# Editing an antibody against NEDD8

NEDD8 is a small, ubiquitin-like protein of eukaryotes. The site considered here spans a hydrophobic patch on its sheet, the neighboring loops and helices, and the start of its C-terminal tail.

Target sequence: MLIKVKTLTGKEIEIDIEPTDKVERIKERVEEKEGIPPQQQRLIYSGKQMNDEKTAVDYKIMGGSVLHLVLALRGGLRQ

Starting antibody Fv: VH: QVQLVQSGAEVKKPGASVKVSCKAFGYTFTSSIIHWVRQAPGQGLEWVGWIVPKFDLTNYAQKFQGRVTMTRDTSISTAYMELSRLRSDDTAVYYCARFNELPISLGIWGQGTMVTVSS VL: DIQMTQSPSSVSASVGDRVTIACRASESIRKYLNWYQQRPGKAPQLLIYAASSLQSGVPSRFSGSGSGTDFTLTINSLQPEDFATYYCQQAFVDPLTFGGGTKLEIK

The two are predicted to dock like this:
Amino acid sequence: MLIKVKTLTGKEIEIDIEPTDKVERIKERVEEKEGIPPQQQRLIYSGKQMNDEKTAVDYKIMGGSVLHLVLALRGGLRQ
Amino acid sequence: QVQLVQSGAEVKKPGASVKVSCKAFGYTFTSSIIHWVRQAPGQGLEWVGWIVPKFDLTNYAQKFQGRVTMTRDTSISTAYMELSRLRSDDTAVYYCARFNELPISLGIWGQGTMVTVSS
Amino acid sequence: DIQMTQSPSSVSASVGDRVTIACRASESIRKYLNWYQQRPGKAPQLLIYAASSLQSGVPSRFSGSGSGTDFTLTINSLQPEDFATYYCQQAFVDPLTFGGGTKLEIK
Repeated sequence: MLIKVKTLTGKEIEIDIEPTDKVERIKERVEEKEGIPPQQQRLIYSGKQMNDEKTAVDYKIMGGSVLHLVLALRGGLRQ
Repeated sequence: QVQLVQSGAEVKKPGASVKVSCKAFGYTFTSSIIHWVRQAPGQGLEWVGWIVPKFDLTNYAQKFQGRVTMTRDTSISTAYMELSRLRSDDTAVYYCARFNELPISLGIWGQGTMVTVSS
Repeated sequence: DIQMTQSPSSVSASVGDRVTIACRASESIRKYLNWYQQRPGKAPQLLIYAASSLQSGVPSRFSGSGSGTDFTLTINSLQPEDFATYYCQQAFVDPLTFGGGTKLEIK
């Protein structure tokens, strides 16, 4: 399914994912397109940071969904 | 002109709290991340944490976890850092800095806020 | 956490000299290494990003090199305004970590 990843500055990246893809796999797709290491990526959906070990279906992501990419360095974010 | 303007110097007693403000000018406040970095007198730079104003998301250095709170008011383009239970070794200049995505860096810094903790 | 080790902690030099400052990361940070200049009483300013790229407005006498764990900042033909403290900083992962600084003093 085709989804959009949008940066804070408004840049949009389209990626193709499977509903069973883990968030870490989604970050790998972003790296393939933009050259940004997954370790530097934070993905936000519905205002909350996504957990690397969960899947797109766990977040109810569908075709046309918009994820937000924050290039805040990976760290110990608390839920 | 892109700039960050911080609140003025503060003198506090041990056990008190301080709240430093950082007002953004010349860019869309919600389009970037604000980092906080401190520097004790004669010492190096120490990262405190960051806030994502758009989503009110924060990340704190482990050393400050439980004592620091970073907030923002998007209506006035202002970020805040509050540090509680102050000790004398919290005496430092506190900087806010805007995070650049490309290049990944702290490209714009506030002027700094001196916080002095003394009995 | 990635530890950043700078050397020397201070250096005394004359106008016109060439100075080299070293920075070592405790693990690979690829090229995600920044250098900042801090004049006394002022905020740090970005000097070099991505190990070797000069920030806009930075004089060409400044240069950076390295990748992985070992990095250098070189200042050719020191000027009076270059007497400051220099910090390296890894920009690869949180927490952002800075080197301990190198104070460049006039001889």

Antibody residues are labeled heavy or light and numbered sequentially along each chain; unlabeled residues belong to NEDD8. All structures and binding effects here are model predictions, and experiments might disagree.

At the start, heavy I33, V52 and F55 together cover the patch around L8, I44, H68 and V70, while heavy F99 and E101 meet L71. Light Y32 and F92 contact Q40, and light D94 and L96 hold the tail. This design is the first parent sequence, and each variant is made from the current parent sequence and compared with it.

## Heavy L102F and light K31I

With heavy L102F and light K31I, predicted binding is essentially unchanged, so neither edit is kept. The new phenylalanine reaches I36 and L71, where leucine makes no lasting contact, and light F92 picks up Q39. Light position 31 stays out of the interface. The added contacts bring no evident gain.

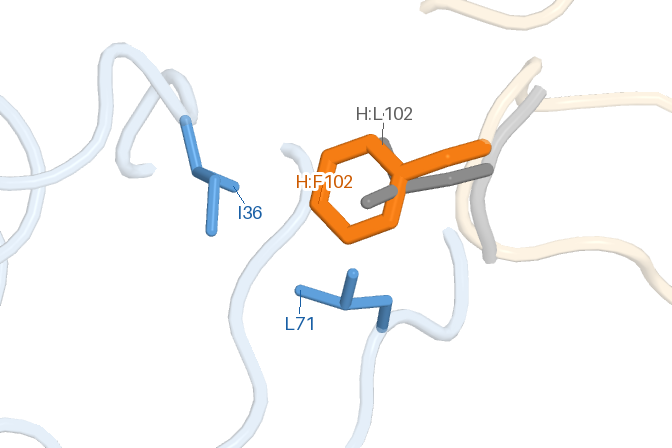
Heavy L102F beside I36 and L71, with the old side chain gray, the new one orange and target residues blue. Here and below, any dashes link polar atoms that lie close in one sampled model; only those that persist from model to model count as bonds in the text.

## Heavy F55V and heavy F99Y

Heavy F55V and F99Y reduce predicted binding. In the parent sequence, heavy F55 lies across I44, H68 and V70, and heavy F99 rests on L71. Valine may be too short to cover the patch, or the tyrosine hydroxyl may fit poorly, but the variant has no reliable modelled pose to inspect.

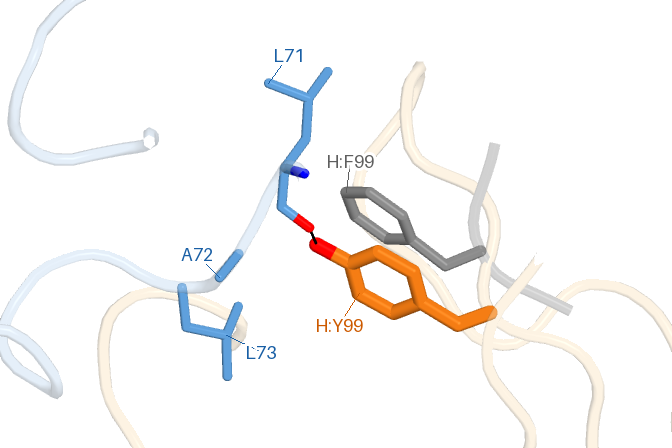
Heavy F99Y with L71, A72 and L73.

## Heavy T30Q, heavy F55L and heavy N59V

Predicted binding is reduced by heavy T30Q, F55L and N59V, and the antibody's placement becomes uncertain. Beforehand, heavy T30 only grazes L8, as heavy N59 does R42. That makes the lost aromatic ring the likeliest cause: leucine is hydrophobic but lacks its broad, flat face.

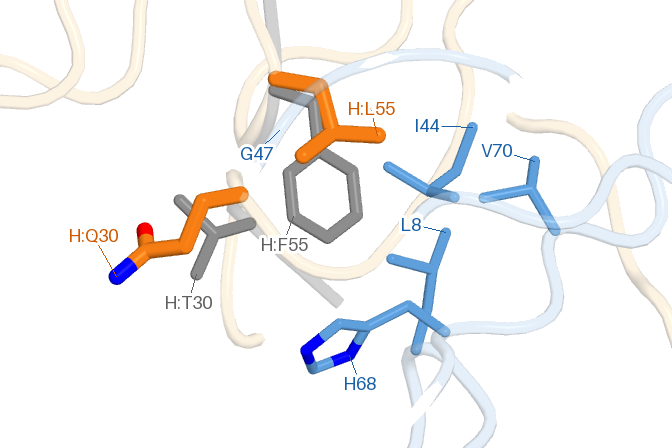
Heavy F55L and T30Q, overlaid on the parent sequence's pose, with L8, I44, H68 and V70.

## Heavy I33G, light V93I and light D94E

Combining heavy I33G with light V93I and D94E reduces predicted binding. No dependable complex emerges. Glycine removes the side chain that meets V70 and A72, while the longer glutamate could disturb light D94's salt bridge to R42 and backbone hydrogen bond to R74. Light V93, which only brushes the target, has less to lose.

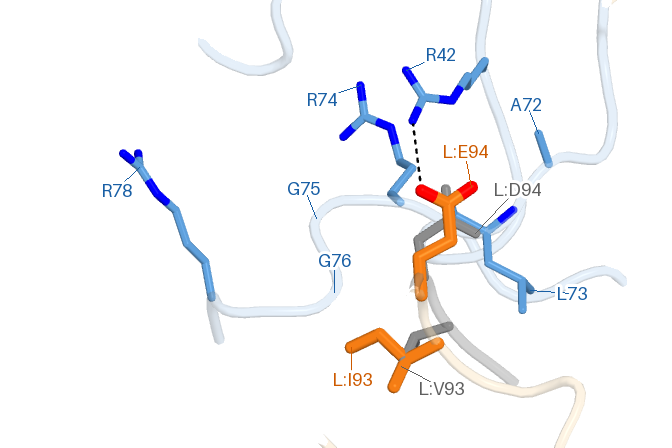
Light D94E and V93I with R42 and tail residues including L73 and R74.

## Heavy W50Y and heavy I104L

Heavy W50Y and I104L leave predicted binding about the same, and the parent sequence stands. Tryptophan sits against R42 and A72, whereas the smaller tyrosine just skims A72. Leucine meanwhile firms up a faint contact with Q40, so a loss and a gain may cancel.

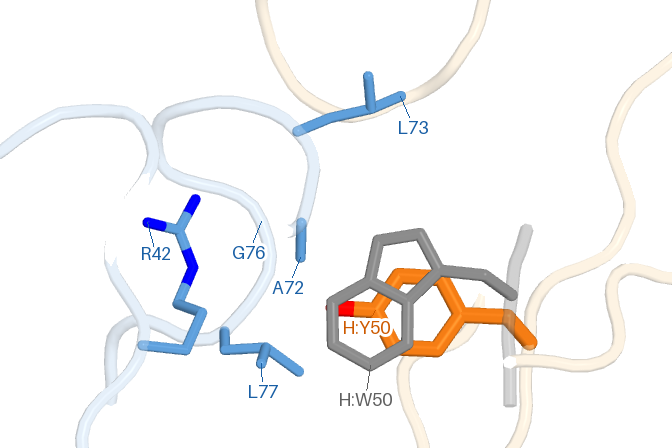
Heavy W50Y with R42, A72 and L73.

## Heavy I33H and heavy L57Y

The variant carrying heavy I33H and L57Y has reduced predicted binding. The original aliphatic side chains meet nonpolar surface, heavy I33 at V70 and A72 and heavy L57 at I44. More polar, rigid rings plausibly suit it less well, though the new pose is too uncertain to tell.

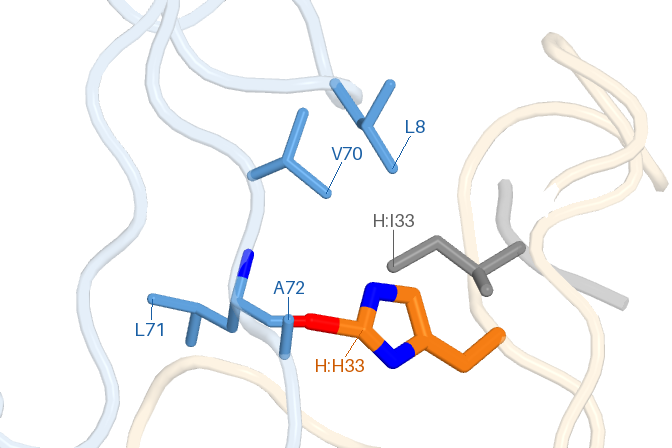
Heavy I33H with L8, V70, L71 and A72.

## Heavy F55T and light F92V

With heavy F55T and light F92V, predicted binding is reduced, and no trustworthy pose remains. Light F92 hydrogen-bonds to Q40 through its backbone, which valine could also do. Suspicion therefore falls more on the small, polar threonine replacing the ring over I44, H68 and V70.

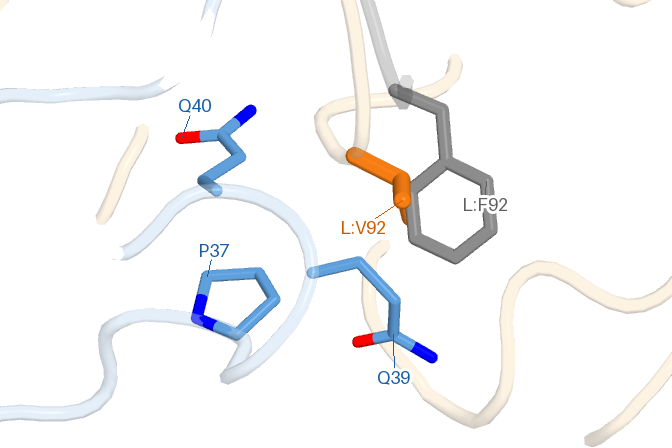
Light F92V with P37, Q39 and Q40.

## Heavy L102F and light Y32F

Heavy L102F and light Y32F improve predicted binding, and this variant becomes the parent sequence. Heavy F102 again reaches I36 and L71. Light F32 keeps the Q40 contact and adds P37, whose nonpolar ring may prefer a neighbor without a hydroxyl. Light R30 gains a salt bridge to E31, while light D94 loses its bridge to R42.

Since heavy L102F brings no gain alongside light K31I, the benefit probably comes from light Y32F or the pairing.

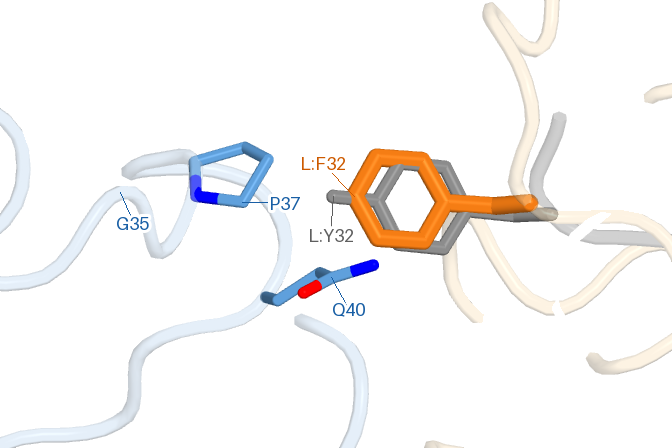
Light Y32F with G35, P37 and Q40.

## Heavy V52S and heavy F99Y

Predicted binding is reduced with heavy V52S and F99Y. Valine nestles against L8 and V70, but serine hardly reaches L8. Tyrosine keeps L71 and adds A72, heavy F55 gains L8, and light D94 gains a hydrogen bond to R74. The lost hydrophobic packing at heavy position 52 may outweigh these additions.

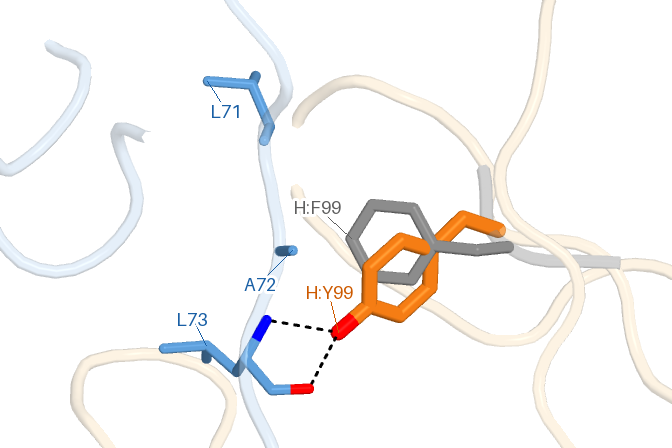
Heavy F99Y beside L71, A72 and L73.

## Heavy I33T and heavy F55Y

Together, heavy I33T and F55Y reduce predicted binding. Tyrosine preserves the ring's contacts and adds L8 and a hydrogen bond to H68. Threonine, however, only grazes L8 and V70, where isoleucine fits against both and A72. That loosening seems the likelier cause, although burying the tyrosine hydroxyl could also carry a cost.

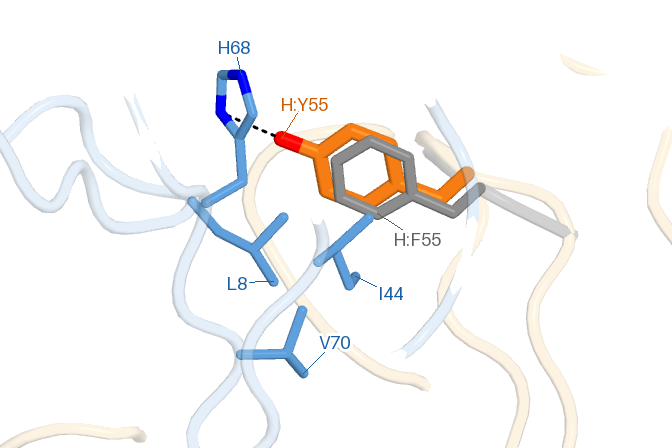
Heavy F55Y with L8, I44, H68 and V70.

## Heavy E101G and heavy I104L

Heavy E101G and I104L sharply reduce predicted binding, leaving the pose unresolved. In the parent sequence, both positions touch L71, and heavy I104 also meets Q40. Glycine removes the glutamate's packing and may make the loop floppier, though the leucine could contribute too.

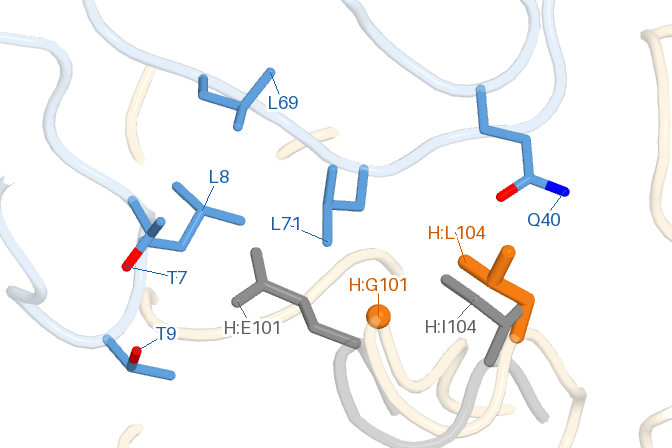
Heavy E101G and I104L with T7, T9, Q40 and L71.

## Heavy T30L, heavy E101F and light A91W

For heavy T30L and E101F plus light A91W, predicted binding is greatly reduced, with no convincing placement. Heavy T30 is peripheral, but heavy E101 lies against L71 and the backbone of light A91 hydrogen-bonds to Q40. Large rings at these close approaches may crowd the interface.

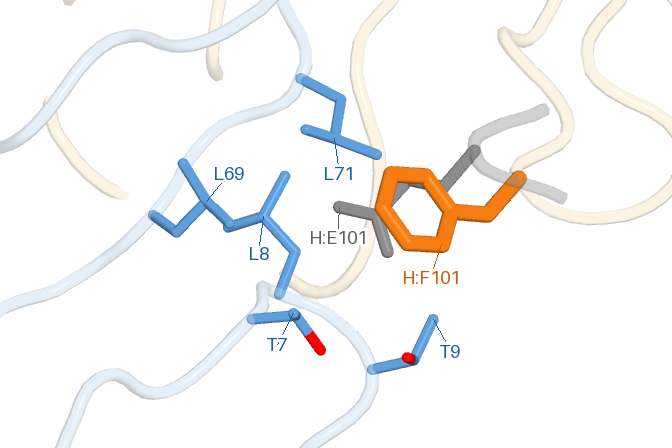
Heavy E101F, overlaid on the parent sequence's pose, with T7, L8, T9 and L71.

## Heavy V52F, heavy T58D and light A91D

Heavy V52F and T58D with light A91D give much reduced predicted binding. Without a credible pose, only the old contacts offer clues. Phenylalanine may overfill the valine's space at L8 and V70, and aspartate may bury a charge near Q40. Heavy T58 has no stable contact to lose.

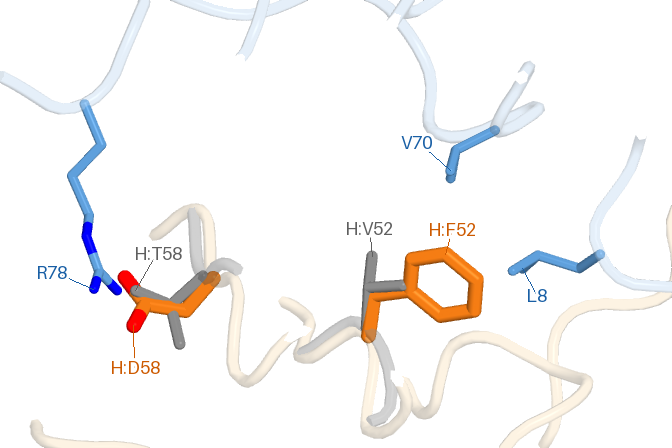
Heavy V52F and T58D, overlaid on the parent sequence's pose, with L8, V70 and R78.

## Heavy N59G and light L96F

Predicted binding is improved by heavy N59G and light L96F, and both edits join the parent sequence. Glycine gives up only glancing contacts with R42 and G75. Phenylalanine meets L73 as leucine does, perhaps covering it more fully, and light F92 regains a backbone hydrogen bond to Q40. Either edit could be responsible.

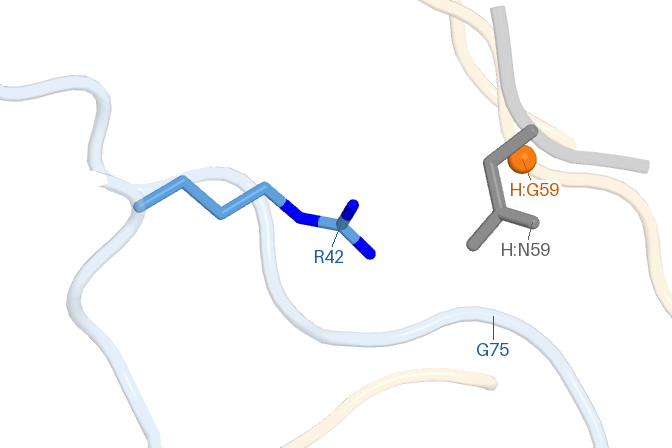
Heavy N59G with R42 and G75.

## Heavy S31I, heavy I104L and light P95N

Heavy S31I and I104L with light P95N strongly reduce predicted binding. Locally, little looks amiss: isoleucine settles against T9, leucine keeps L71 and asparagine brushes G75. Elsewhere, heavy F102 loses T7 and I36, and light F92 loses its hydrogen bond to Q40. The loops may shift, perhaps partly because proline no longer restrains the light-chain backbone.

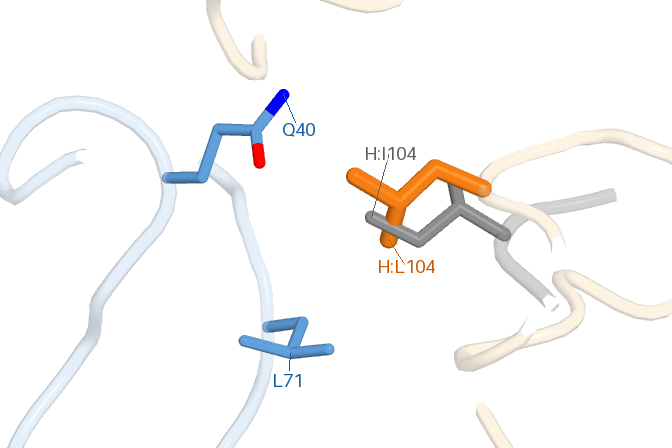
Heavy I104L with Q40 and L71.

## Heavy I34M, heavy F99A and light V93I

With heavy I34M and F99A plus light V93I, predicted binding is improved, and the edits are kept. Alanine gives up L71, while heavy E101 gains hydrogen bonds to T7 and the backbone of T9. Removing the ring may let that loop settle differently. Light position 93 trades L73 for Q39, light F32 loses Q40, and heavy position 34 remains outside the interface. No single edit can take the credit.

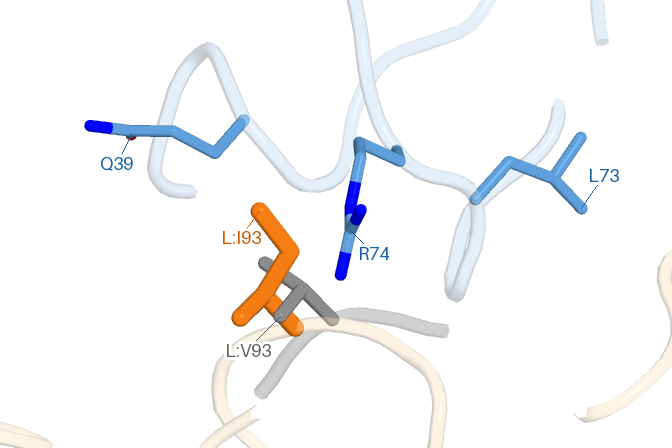
Light V93I with Q39, L73 and R74.

## The resulting design

The best design carries heavy I34M, N59G, F99A and L102F, with light Y32F, V93I and L96F. Its predicted binding is greatly improved over the start, though confidence in the modelled interface is only moderate.

Final sequence: VH: QVQLVQSGAEVKKPGASVKVSCKAFGYTFTSSIMHWVRQAPGQGLEWVGWIVPKFDLTGYAQKFQGRVTMTRDTSISTAYMELSRLRSDDTAVYYCARANEFPISLGIWGQGTMVTVSS VL: DIQMTQSPSSVSASVGDRVTIACRASESIRKFLNWYQQRPGKAPQLLIYAASSLQSGVPSRFSGSGSGTDFTLTINSLQPEDFATYYCQQAFIDPFTFGGGTKLEIK

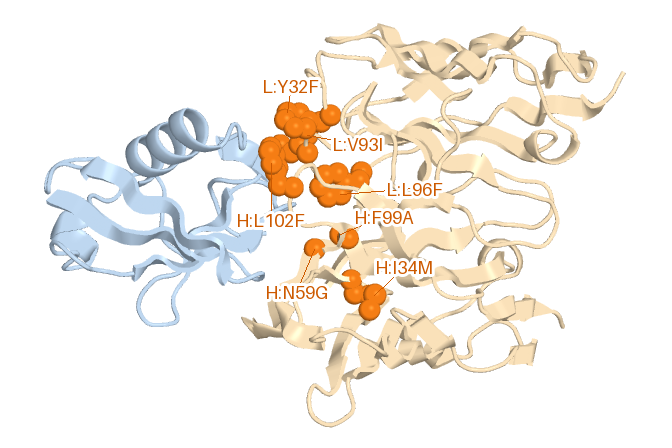
The final complex, with NEDD8 pale blue, the antibody pale orange and side chains that differ from the start as orange spheres.

## What NEDD8 wants from a binder

The predictions favor hydrophobic cover over L8, I44, H68 and V70, from branched aliphatic side chains at heavy 33 and 52 and phenylalanine at heavy 55. They also favor designs with phenylalanines at heavy 102 and light 32, around I36 and P37, and a hydrophobic side chain at light 96.

Polar contacts complete the modelled interface. Heavy E101 hydrogen-bonds to the T7–T9 turn, the backbone at light 91 and 92 holds Q40, light R30 pairs with E31, and light D94 pairs with R74.

The predictions disfavor variants that make heavy 33, 52 or 55 smaller or more polar, enlarge heavy 52, replace heavy E101 or light P95, or put bulk or charge at light 91. Because these edits come in combinations, each warning is an inference. Extra contacts alone are an unreliable guide, so check what an edit costs the rest of the interface.